# Shaping a nanobody interface against PurS

The site on PurS, a subunit of phosphoribosylformylglycinamidine synthase, poses a mixed chemical problem. Aliphatic side chains and prolines lie beside polar side chains and exposed backbone, so a binder has to cover nonpolar surface while compensating any polar groups it removes from water.

Target sequence: MATSVQISRETSGAGAKTRPGTLVGVSRVVVDVVLKPEISDPQGQAVLGALGRLGHDSIRSVRQGKHFVLEVDGTPDEAELKQIAETLLANPVIEDVELHLTTD

Starting nanobody (VHH): QVQLQESGGGLVQAGGSLRLSCAASGSTLSISIVGWYRQAPGKEREFVAAIDEDDQPYYADSVKGRFTISRDNAKNTVYLQMNSLKPEDTAVYYCAVNQRFGPGDVYWGQGTQVTVSS

Folding the sequences together gives this model.
């Protein structure tokens, strides 16, 4: 169906040694937006064509996406972030969204 | 309140063509992403094509090269030109709109039947 927001959570201590860009009292939220896998990506196809013309024949596909980094005061509100992602950052007719939250 | 009306479906022989229309009220399609989905009996609804507010078209791999999406902003209408139709294109075709800066919902029309005979 059309709804495709996924949430990934990462604790700050779980295998992560450095987290650049995180300020005291500010949470870092990453939002990745990609076309649904069944949709042909015209920007990816243009890049793939250029790679072929330049002799990079081992690359079989290219897909482009959007990467957003949000700095949020305090603890992020998941419902608010989902709404922001669905209404401003992505369009659910053609795109899937993954939110990456730091839980510590 | 967004309302969508699809038209242009019908019965056609394989290799034939049809043009679907999606007319909208309560939404300005020139500032929306407008898409077509289809659903065959017993299958999940699947993406066909979409056009964004910059007139960039998007196609499912299965229809690329055969289907063309376009928009007429003066008529607030989106079209799907379907050429080289195959029996596997048989489905109910639905228009879908997401209003930018709205509540995030996708609005759907009632659908139009396309039947491609072999």
């Amino acid at each position: 169906m059309a709804t495709s927001v996924q949430i990934s959570r990462e604790t700050s201590g779980a295998g992560a040694k450095t987290r650049p860009g995180t300020l005291v009292g500010v949470s870092r939220v990453v939002v990745d937006v990609v076309l649904k896998p069944e949709i042909s990506d015209p920007q990816g196809q243009a890049v793939l064509g250029a790679l072929g013309r330049l002799g990079h024949d081992s690359i079989r596909s290219v897909r482009q996406g959007k990467h957003f980094v949000l700095e949020v005061d305090g603890t992020p509100d998941e419902a608010e972030l989902k709404q922001i992602a669905e209404t401003l950052l992505a369009n659910p007719v053609i795109e899937d969204v993954e939110l990456h939250l730091t839980t510590d | 309140q967004v309302q969508l009306q699809e038209s242009g479906g019908g019965l056609v022989q394989a290799g034939g063509s049809l043009r679907l229309s999606c007319a909208a009220s309560g939404s300005t399609l020139s500032i929306s992403i407008v898409g077509w989905y289809r659903q065959a009996p017993g299958k999940e609804r699947e993406f066909v094509a979409a056009i964004d507010e910059d007139d960039q078209p998007y196609y499912a791999d299965s229809v690329k090269g055969r289907f063309t999406i376009s928009r007429d902003n003066a008529k607030n209408t989106v079209y799907l030109q379907m050429n080289s139709l195959k029996p596997e294109d048989t489905a109910v075709y639905y228009c879908a709109v997401n209003q930018r800066f709205g509540p995030g919902d996708v609005y759907w029309g009632q659908g139009t039947q396309v039947t491609v005979s072999s």

All structures and binding changes here are computed rather than measured. Numbering is sequential along each chain and follows no antibody scheme. Each step modifies the working design, the best so far, and is compared with it.

## CDR1 and CDR2

Step 1 introduces p.Gly35Asp, and the variant is predicted to bind far more weakly than the starting design. Gly35 in CDR1 lightly touches target Val93, whereas the variant has no reliable placement on the target. A carboxylate beside valine probably adds both crowding and a poorly solvated charge. Glycine stays.

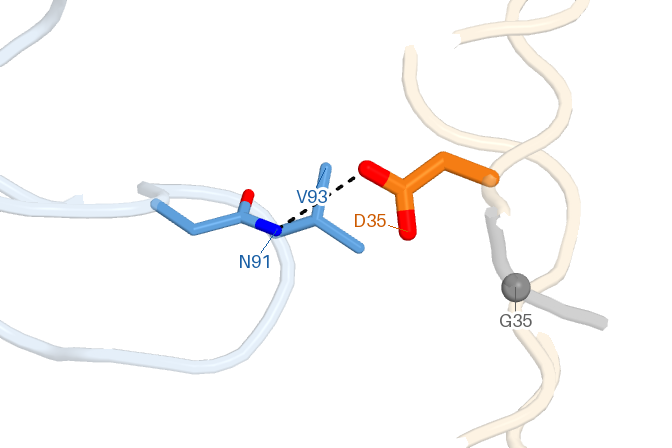
The p.Gly35Asp site near target Asn91 and Val93, with the old residue gray, the new one orange and target residues blue. In every panel, a dashed line is a polar contact in that particular model; a bond that most other predictions lack is treated as absent in the text.

Step 2 combines p.Ala50Ile, p.Tyr58Ala and p.Tyr59Phe in CDR2, and with these in place modelled engagement is far worse. Beforehand, Ala50 grazes target Val93 and Ile94, Tyr58 rests against target Leu35, Ile39, Pro42 and Ile94, and Tyr59 shares a backbone hydrogen bond with target Ser40. No dependable complex emerges afterward. Losing the Tyr58 ring or crowding position 50 could each be responsible, and the set is dropped.

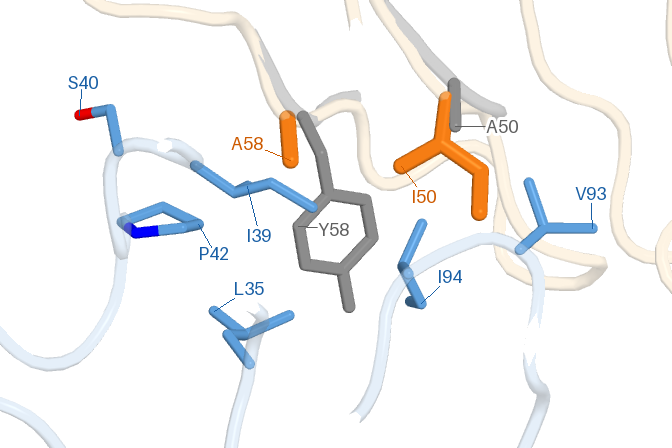
The p.Tyr58Ala and p.Ala50Ile substitutions, overlaid on the earlier pose near target Leu35, Ile39, Pro42, Val93 and Ile94.

In step 3, p.Gln56Ile makes predicted binding little different. Gln56 in CDR2 lies against target Pro42, which isoleucine only brushes. That contact seems to contribute little here, and glutamine is retained.

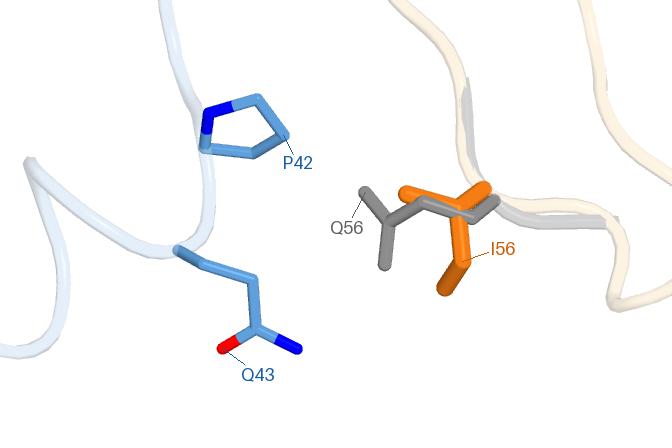
The p.Gln56Ile site beside target Pro42 and Gln43.

## Around the target's Asn91 to Ile94 loop

Step 4 joins p.Ile33Asn, p.Asp105Gly and p.Val106Leu, which are predicted to beat the working design on binding. Ile33 in CDR1 contacts target Asn91, Val93 and Ile94; asparagine gives up Ile94 but adds a hydrogen bond to Asn91. In CDR3, Asp105 has no steady contact, while glycine grazes target Glu86 and Pro92. Leu106 covers target Pro92 and Val93, as valine does.

Binder Asn98 meanwhile loses its hydrogen bond and packing with target Asn91. The new amide pairing and the removal of negative charge near a target glutamate are both plausible benefits, but neither is isolated. All three substitutions are carried forward.

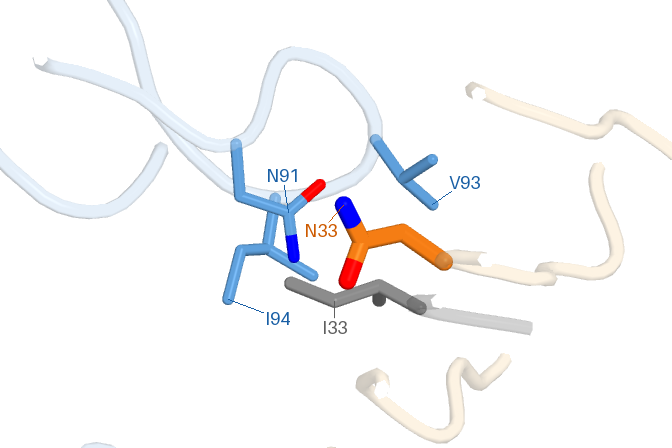
The p.Ile33Asn site with target Asn91, Val93 and Ile94.

In step 5, p.Ala50Ile alone sharply decreases the binder's computed affinity. Alanine just reaches target Val93 and Ile94, and the isoleucine variant cannot be placed with confidence. Although these neighbors are hydrophobic, there appears to be no room for a branched side chain, so alanine stays.

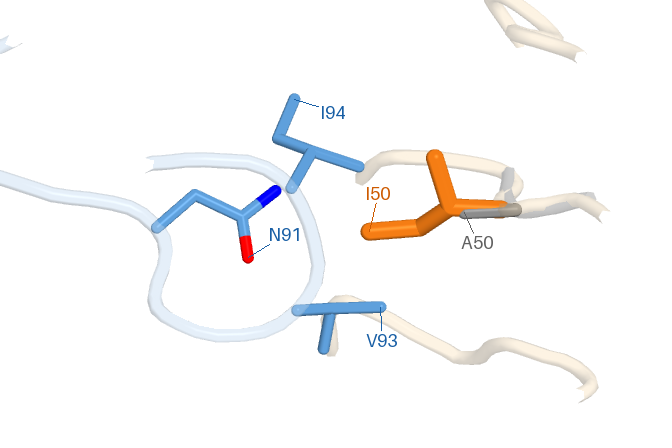
The p.Ala50Ile substitution, overlaid on the earlier pose near target Asn91, Val93 and Ile94.

Step 6 brings p.Ala50Lys, p.Tyr59Glu and p.Phe101His, and the variant is expected to bind much more weakly. Charges arrive beside target Val93 and Ile94 and at the residue bonded to target Ser40, while a more polar ring replaces the CDR3 phenylalanine on target Leu88. Polarity against nonpolar surface may be the cost, though no reliable complex confirms it. None is kept.

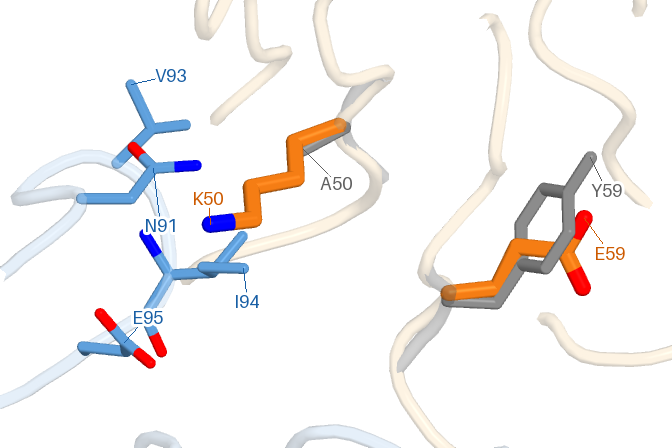
The p.Ala50Lys and p.Tyr59Glu substitutions, overlaid on the earlier pose near target Asn91, Val93, Ile94 and Glu95.

## CDR3 and the target helix around Thr87

With p.Gly104Tyr in place in step 7, modelled engagement is about as good as the working design's. Glycine skims target Gln83, Glu86 and Thr87. Tyrosine settles against Thr87, but binder Phe47 loses its packing with target Glu38. The gain and loss may offset each other, and glycine remains.

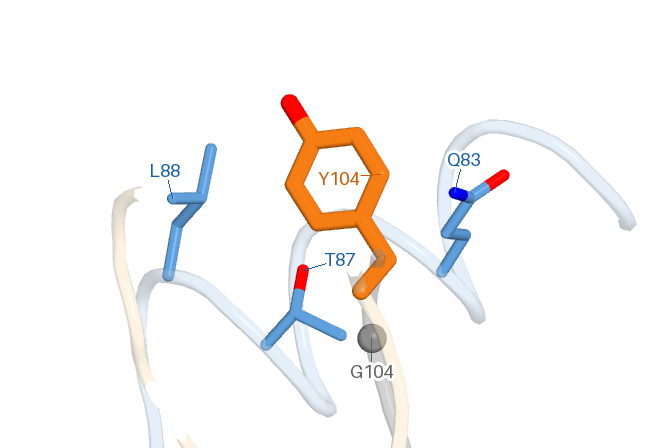
The p.Gly104Tyr site near target Gln83, Thr87 and Leu88, with the old binder overlaid on the new pose.

In step 8, p.Asp52Pro, p.Arg100Gly, p.Phe101Met and p.Gly102Val make predicted binding far weaker. Of the original residues, only Phe101 packs firmly, against target Leu88. Asp52 grazes target Asn91, Arg100 target Thr87, and Gly102 target Gln83 and Thr87. The variant's contacts are uncertain, but adding proline and relocating glycine could reshape the loops. The set is discarded.

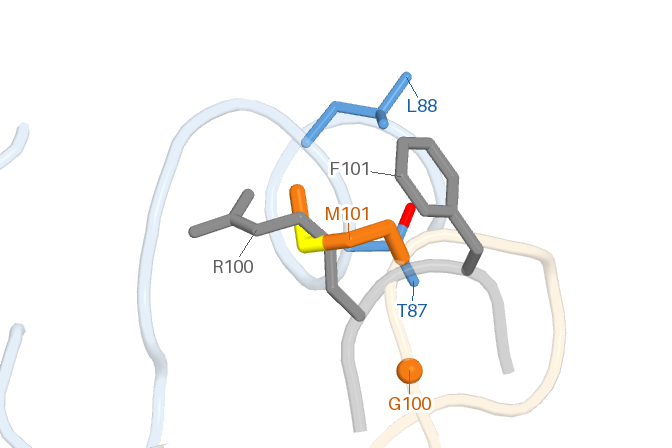
The p.Phe101Met and p.Arg100Gly sites beside target Thr87 and Leu88.

Step 9 applies p.Tyr59Leu, p.Arg100Lys, p.Gly104His and p.Leu106Tyr, which are predicted to lose heavily to the working design. Beforehand, Leu106 sits on target Pro92 and Val93, Tyr59 bonds to the backbone of target Ser40, and the other two skim the helix. Tyrosine may be too bulky at position 106, but without a trustworthy pose the cause is unresolved. None is adopted.

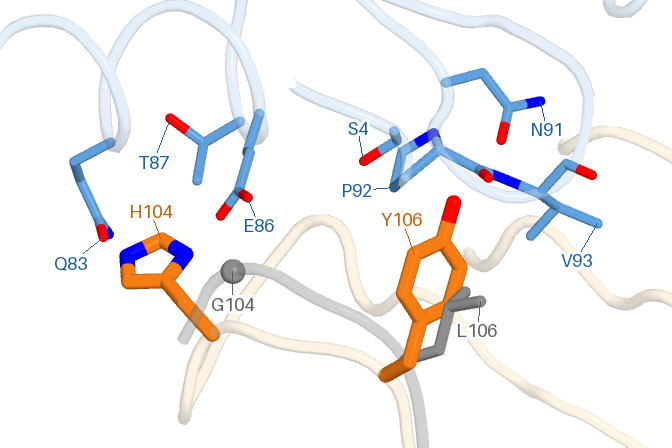
The p.Gly104His and p.Leu106Tyr substitutions, overlaid on the earlier pose near target Gln83, Glu86, Thr87, Pro92 and Val93.

In step 10, p.Asn33Phe, p.Phe101Leu and p.Gly105Arg greatly decrease computed affinity. Phenylalanine cannot reproduce an amide's hydrogen bond to target Asn91, leucine removes the ring facing target Leu88, and arginine adds bulk near target Glu86 and Pro92. Any of these might explain why no convincing complex forms, and the working design stands.

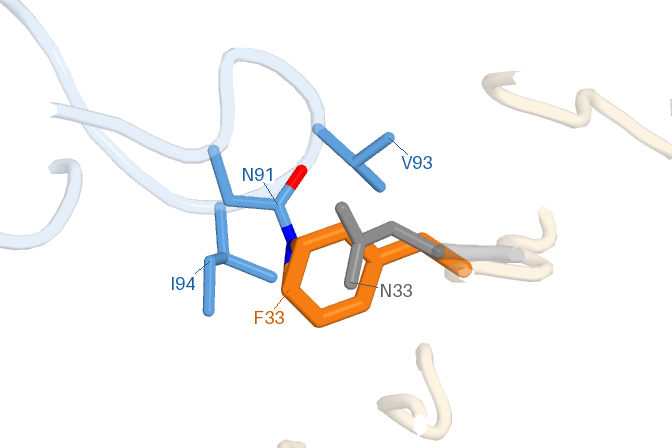
The p.Asn33Phe site with target Asn91, Val93 and Ile94.

## Binder position 58

Step 11 introduces p.Tyr58Met, and the variant is predicted to bind far more weakly. Tyrosine bridges target Leu35, Ile39, Pro42 and Ile94, while the methionine variant finds no well-defined position. Hydrophobicity alone seems insufficient, perhaps because a flexible chain cannot replace a broad, rigid ring. Tyrosine stays.

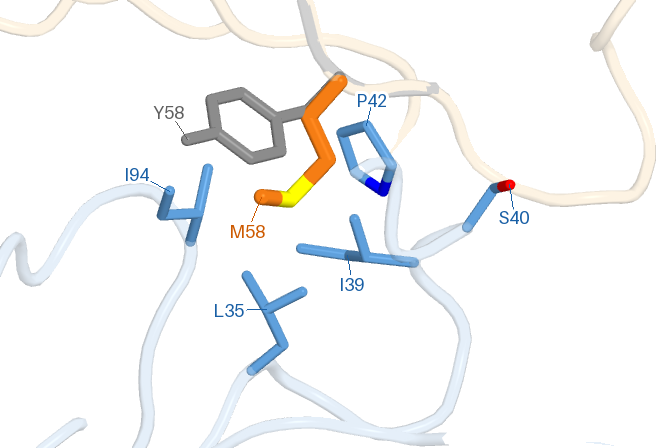
The p.Tyr58Met substitution, overlaid on the earlier pose near target Leu35, Ile39, Pro42 and Ile94.

With p.Tyr58Glu in place in step 12, the target is engaged far worse in the model. Glutamate would present a charge to the same nonpolar patch while giving up the ring's surface, a probable double penalty. Its actual contacts cannot be assigned, and it is rejected.

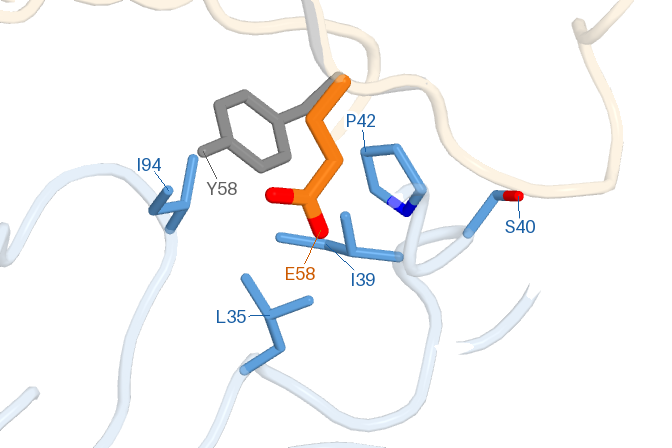
The p.Tyr58Glu substitution, overlaid on the earlier pose near target Leu35, Ile39, Pro42 and Ile94.

## CDR3 and target Thr87 to Pro92

In step 13, p.Asn98His makes predicted binding stronger. Asn98 contacts target Pro92; histidine preserves this and adds a hydrogen bond to the backbone of target Thr87. Binder Arg100 also gains bonds to the backbone of target Leu88 and Ala90. Elsewhere, binder Gln56 regains target Pro42, and binder Leu106 loses target Val93.

Backbone carbonyls at the end of a helix often lack partners, and histidine's longer reach may satisfy one while helping to position the arginine. His98 joins the working design.

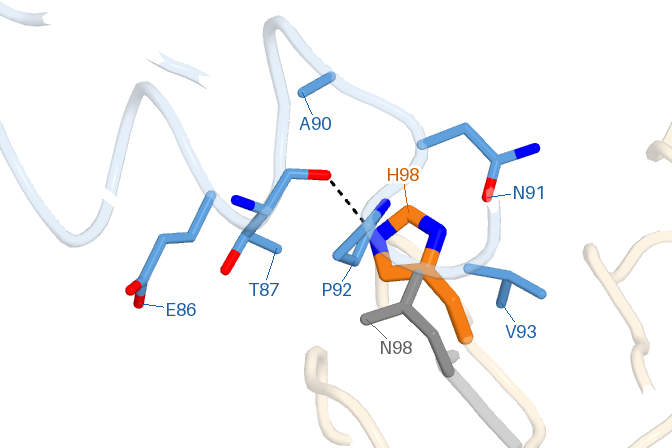
The p.Asn98His site with target Thr87, Ala90, Asn91 and Pro92.

Step 14 combines p.Asn33Thr, p.Val34Tyr, p.Tyr59His and p.Arg100Tyr, which are expected to lose to the working design on binding. Thr33 keeps the hydrogen bond to target Asn91 and adds contact with target Val93, which binder position 34 only grazes before and after. His59 loses the backbone bond to target Ser40. Tyr100 leans on target Thr87 and Leu88 but lacks arginine's bonds to their backbone and that of target Ala90. The lost hydrogen bonds are a reasonable explanation, though no substitution is isolated. The set is dropped.

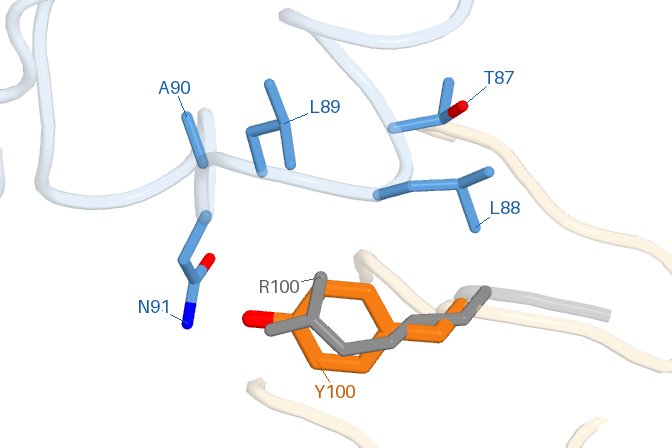
The p.Arg100Tyr site beside target Thr87, Leu88 and Ala90.

In step 15, p.Tyr58Val, p.Gly105Leu and p.Leu106Ile steeply decrease modelled affinity. Valine removes the ring from the patch around target Ile39, leucine adds bulk near target Thr87, and isoleucine shifts the branching against target Pro92. No reliable complex results. Earlier steps suggest that losing the tyrosine could suffice, and none is retained.

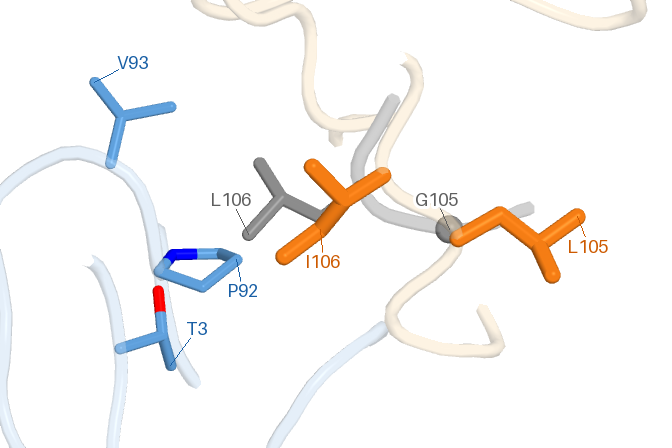
The p.Leu106Ile and p.Gly105Leu substitutions, overlaid on the earlier pose near target Thr3, Pro92 and Val93.

Step 16 makes p.Ala96Gly, p.Arg100Met and p.Leu106Ala, and the variant is predicted to bind much more weakly. Methionine cannot donate arginine's hydrogen bonds to the target backbone, and the other substitutions trim side chains touching target Val93 and Pro92. Both bonding and packing probably suffer, although the new arrangement is uncertain. The working design is unchanged.

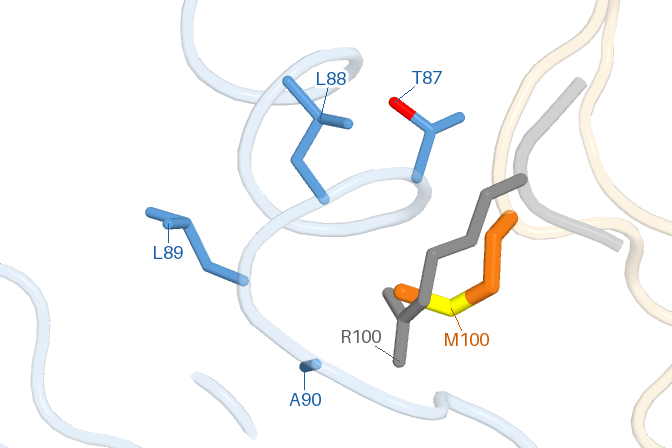
The p.Arg100Met site beside target Thr87, Leu88 and Ala90.

## The face over target Pro42 and Val93

With p.Gly35Tyr, p.Ala50Lys and p.Gly104Asn in place in step 17, computed engagement is far worse. Binder Gly35 and Ala50 both lie close to target Val93, while Gly104 brushes target Thr87. The variant cannot be reliably positioned and is set aside. Crowding near Val93 would fit the earlier single substitutions at binder positions 35 and 50.

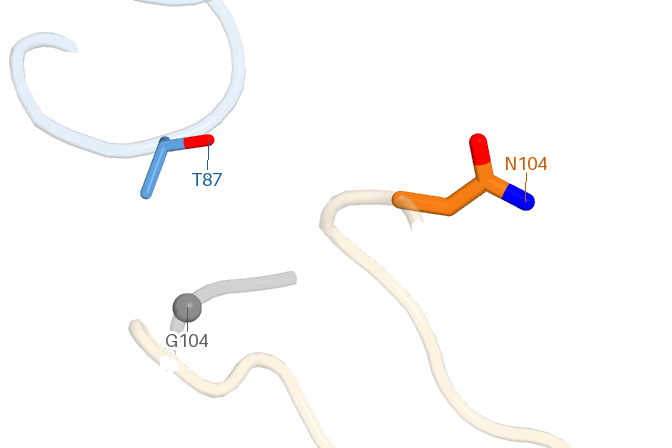
The p.Gly104Asn substitution, overlaid on the earlier pose near target Thr87.

In step 18, p.Thr28Ile, p.Gln56Ile, p.Pro57Leu and p.Pro103Asp make predicted binding stronger. Ile56 contacts target Gln43 as well as Pro42, glutamine's partner. Binder position 57 still only skims target Pro42, and positions 28 and 103 have no steady contact before or after. Framework Arg45 gains contact with target Met1, while binder Tyr37 loses target Ala2. Target Ser40 loses both its backbone bond to binder Tyr59 and its packing with binder Lys64.

These contacts do not clearly explain the gain, particularly as p.Gln56Ile alone is neutral in step 3. All four substitutions are carried forward.

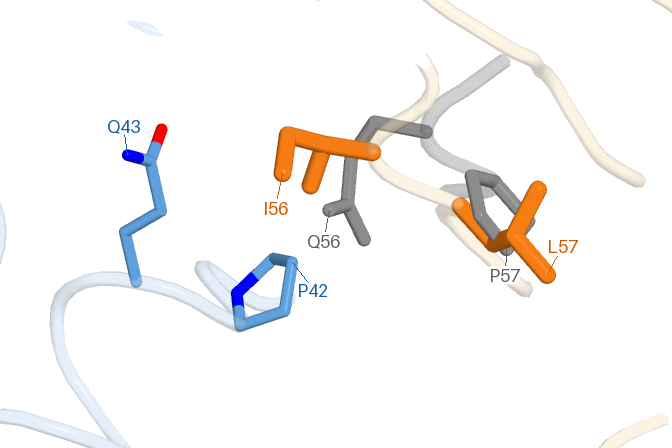
The p.Gln56Ile and p.Pro57Leu sites beside target Pro42 and Gln43.

Step 19 introduces p.Tyr58Gly, which is predicted to lose to the working design by a wide margin. Glycine leaves no side chain to cover target Leu35, Ile39, Pro42 and Ile94, presumably the reason no dependable complex appears. Tyrosine is retained.

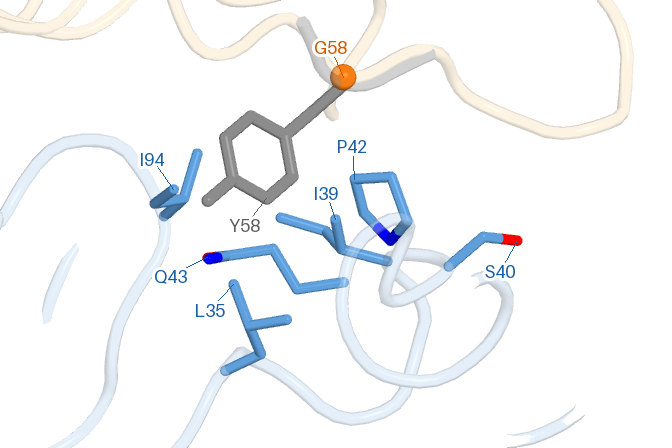
The p.Tyr58Gly substitution, overlaid on the earlier pose near target Leu35, Ile39, Pro42 and Ile94.

## The whole interface

The best design comes from step 18 and is predicted to bind far better than the start, with a confidently modelled interface. It carries p.Thr28Ile, p.Ile33Asn, p.Gln56Ile, p.Pro57Leu, p.Asn98His, p.Pro103Asp, p.Asp105Gly and p.Val106Leu.

Final sequence: QVQLQESGGGLVQAGGSLRLSCAASGSILSISNVGWYRQAPGKEREFVAAIDEDDILYYADSVKGRFTISRDNAKNTVYLQMNSLKPEDTAVYYCAVHQRFGDGGLYWGQGTQVTVSS

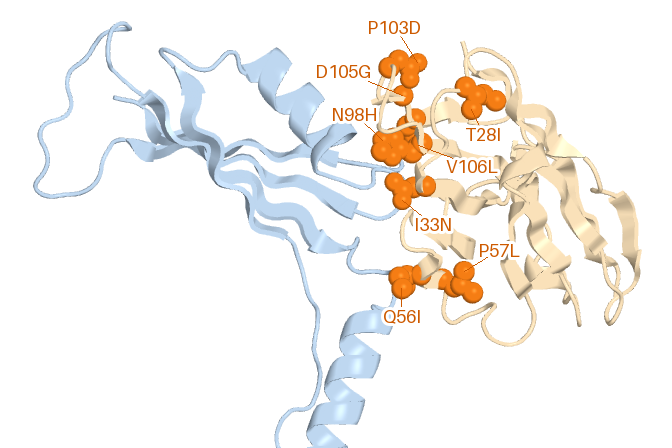
The final complex, with the target pale blue, the binder pale orange and side chains that differ from the start as orange spheres.

The predictions favor a broad aromatic side chain at binder position 58, where tyrosine spans target Leu35, Ile39, Pro42 and Ile94. They also favor hydrogen bonding to the backbone of target Thr87, Leu88 and Ala90, supplied by binder His98 and Arg100. The histidine's benefit is isolated, whereas support for arginine comes from contacts and combined substitutions. Similarly indirect evidence favors a small polar residue at binder position 33 facing target Asn91, Phe101 on target Leu88 and Leu106 on target Pro92. Framework Tyr37 bonds to the backbone of target Val93 and Phe47 covers target Ile39 and Ile94, though neither is varied.

The predictions argue against shortening or charging binder position 58, or exchanging its ring for a flexible chain. They also disfavor bulk or charge at binder positions 35 and 50, where glycine and alanine appear to leave the room that target Val93 and Ile94 need.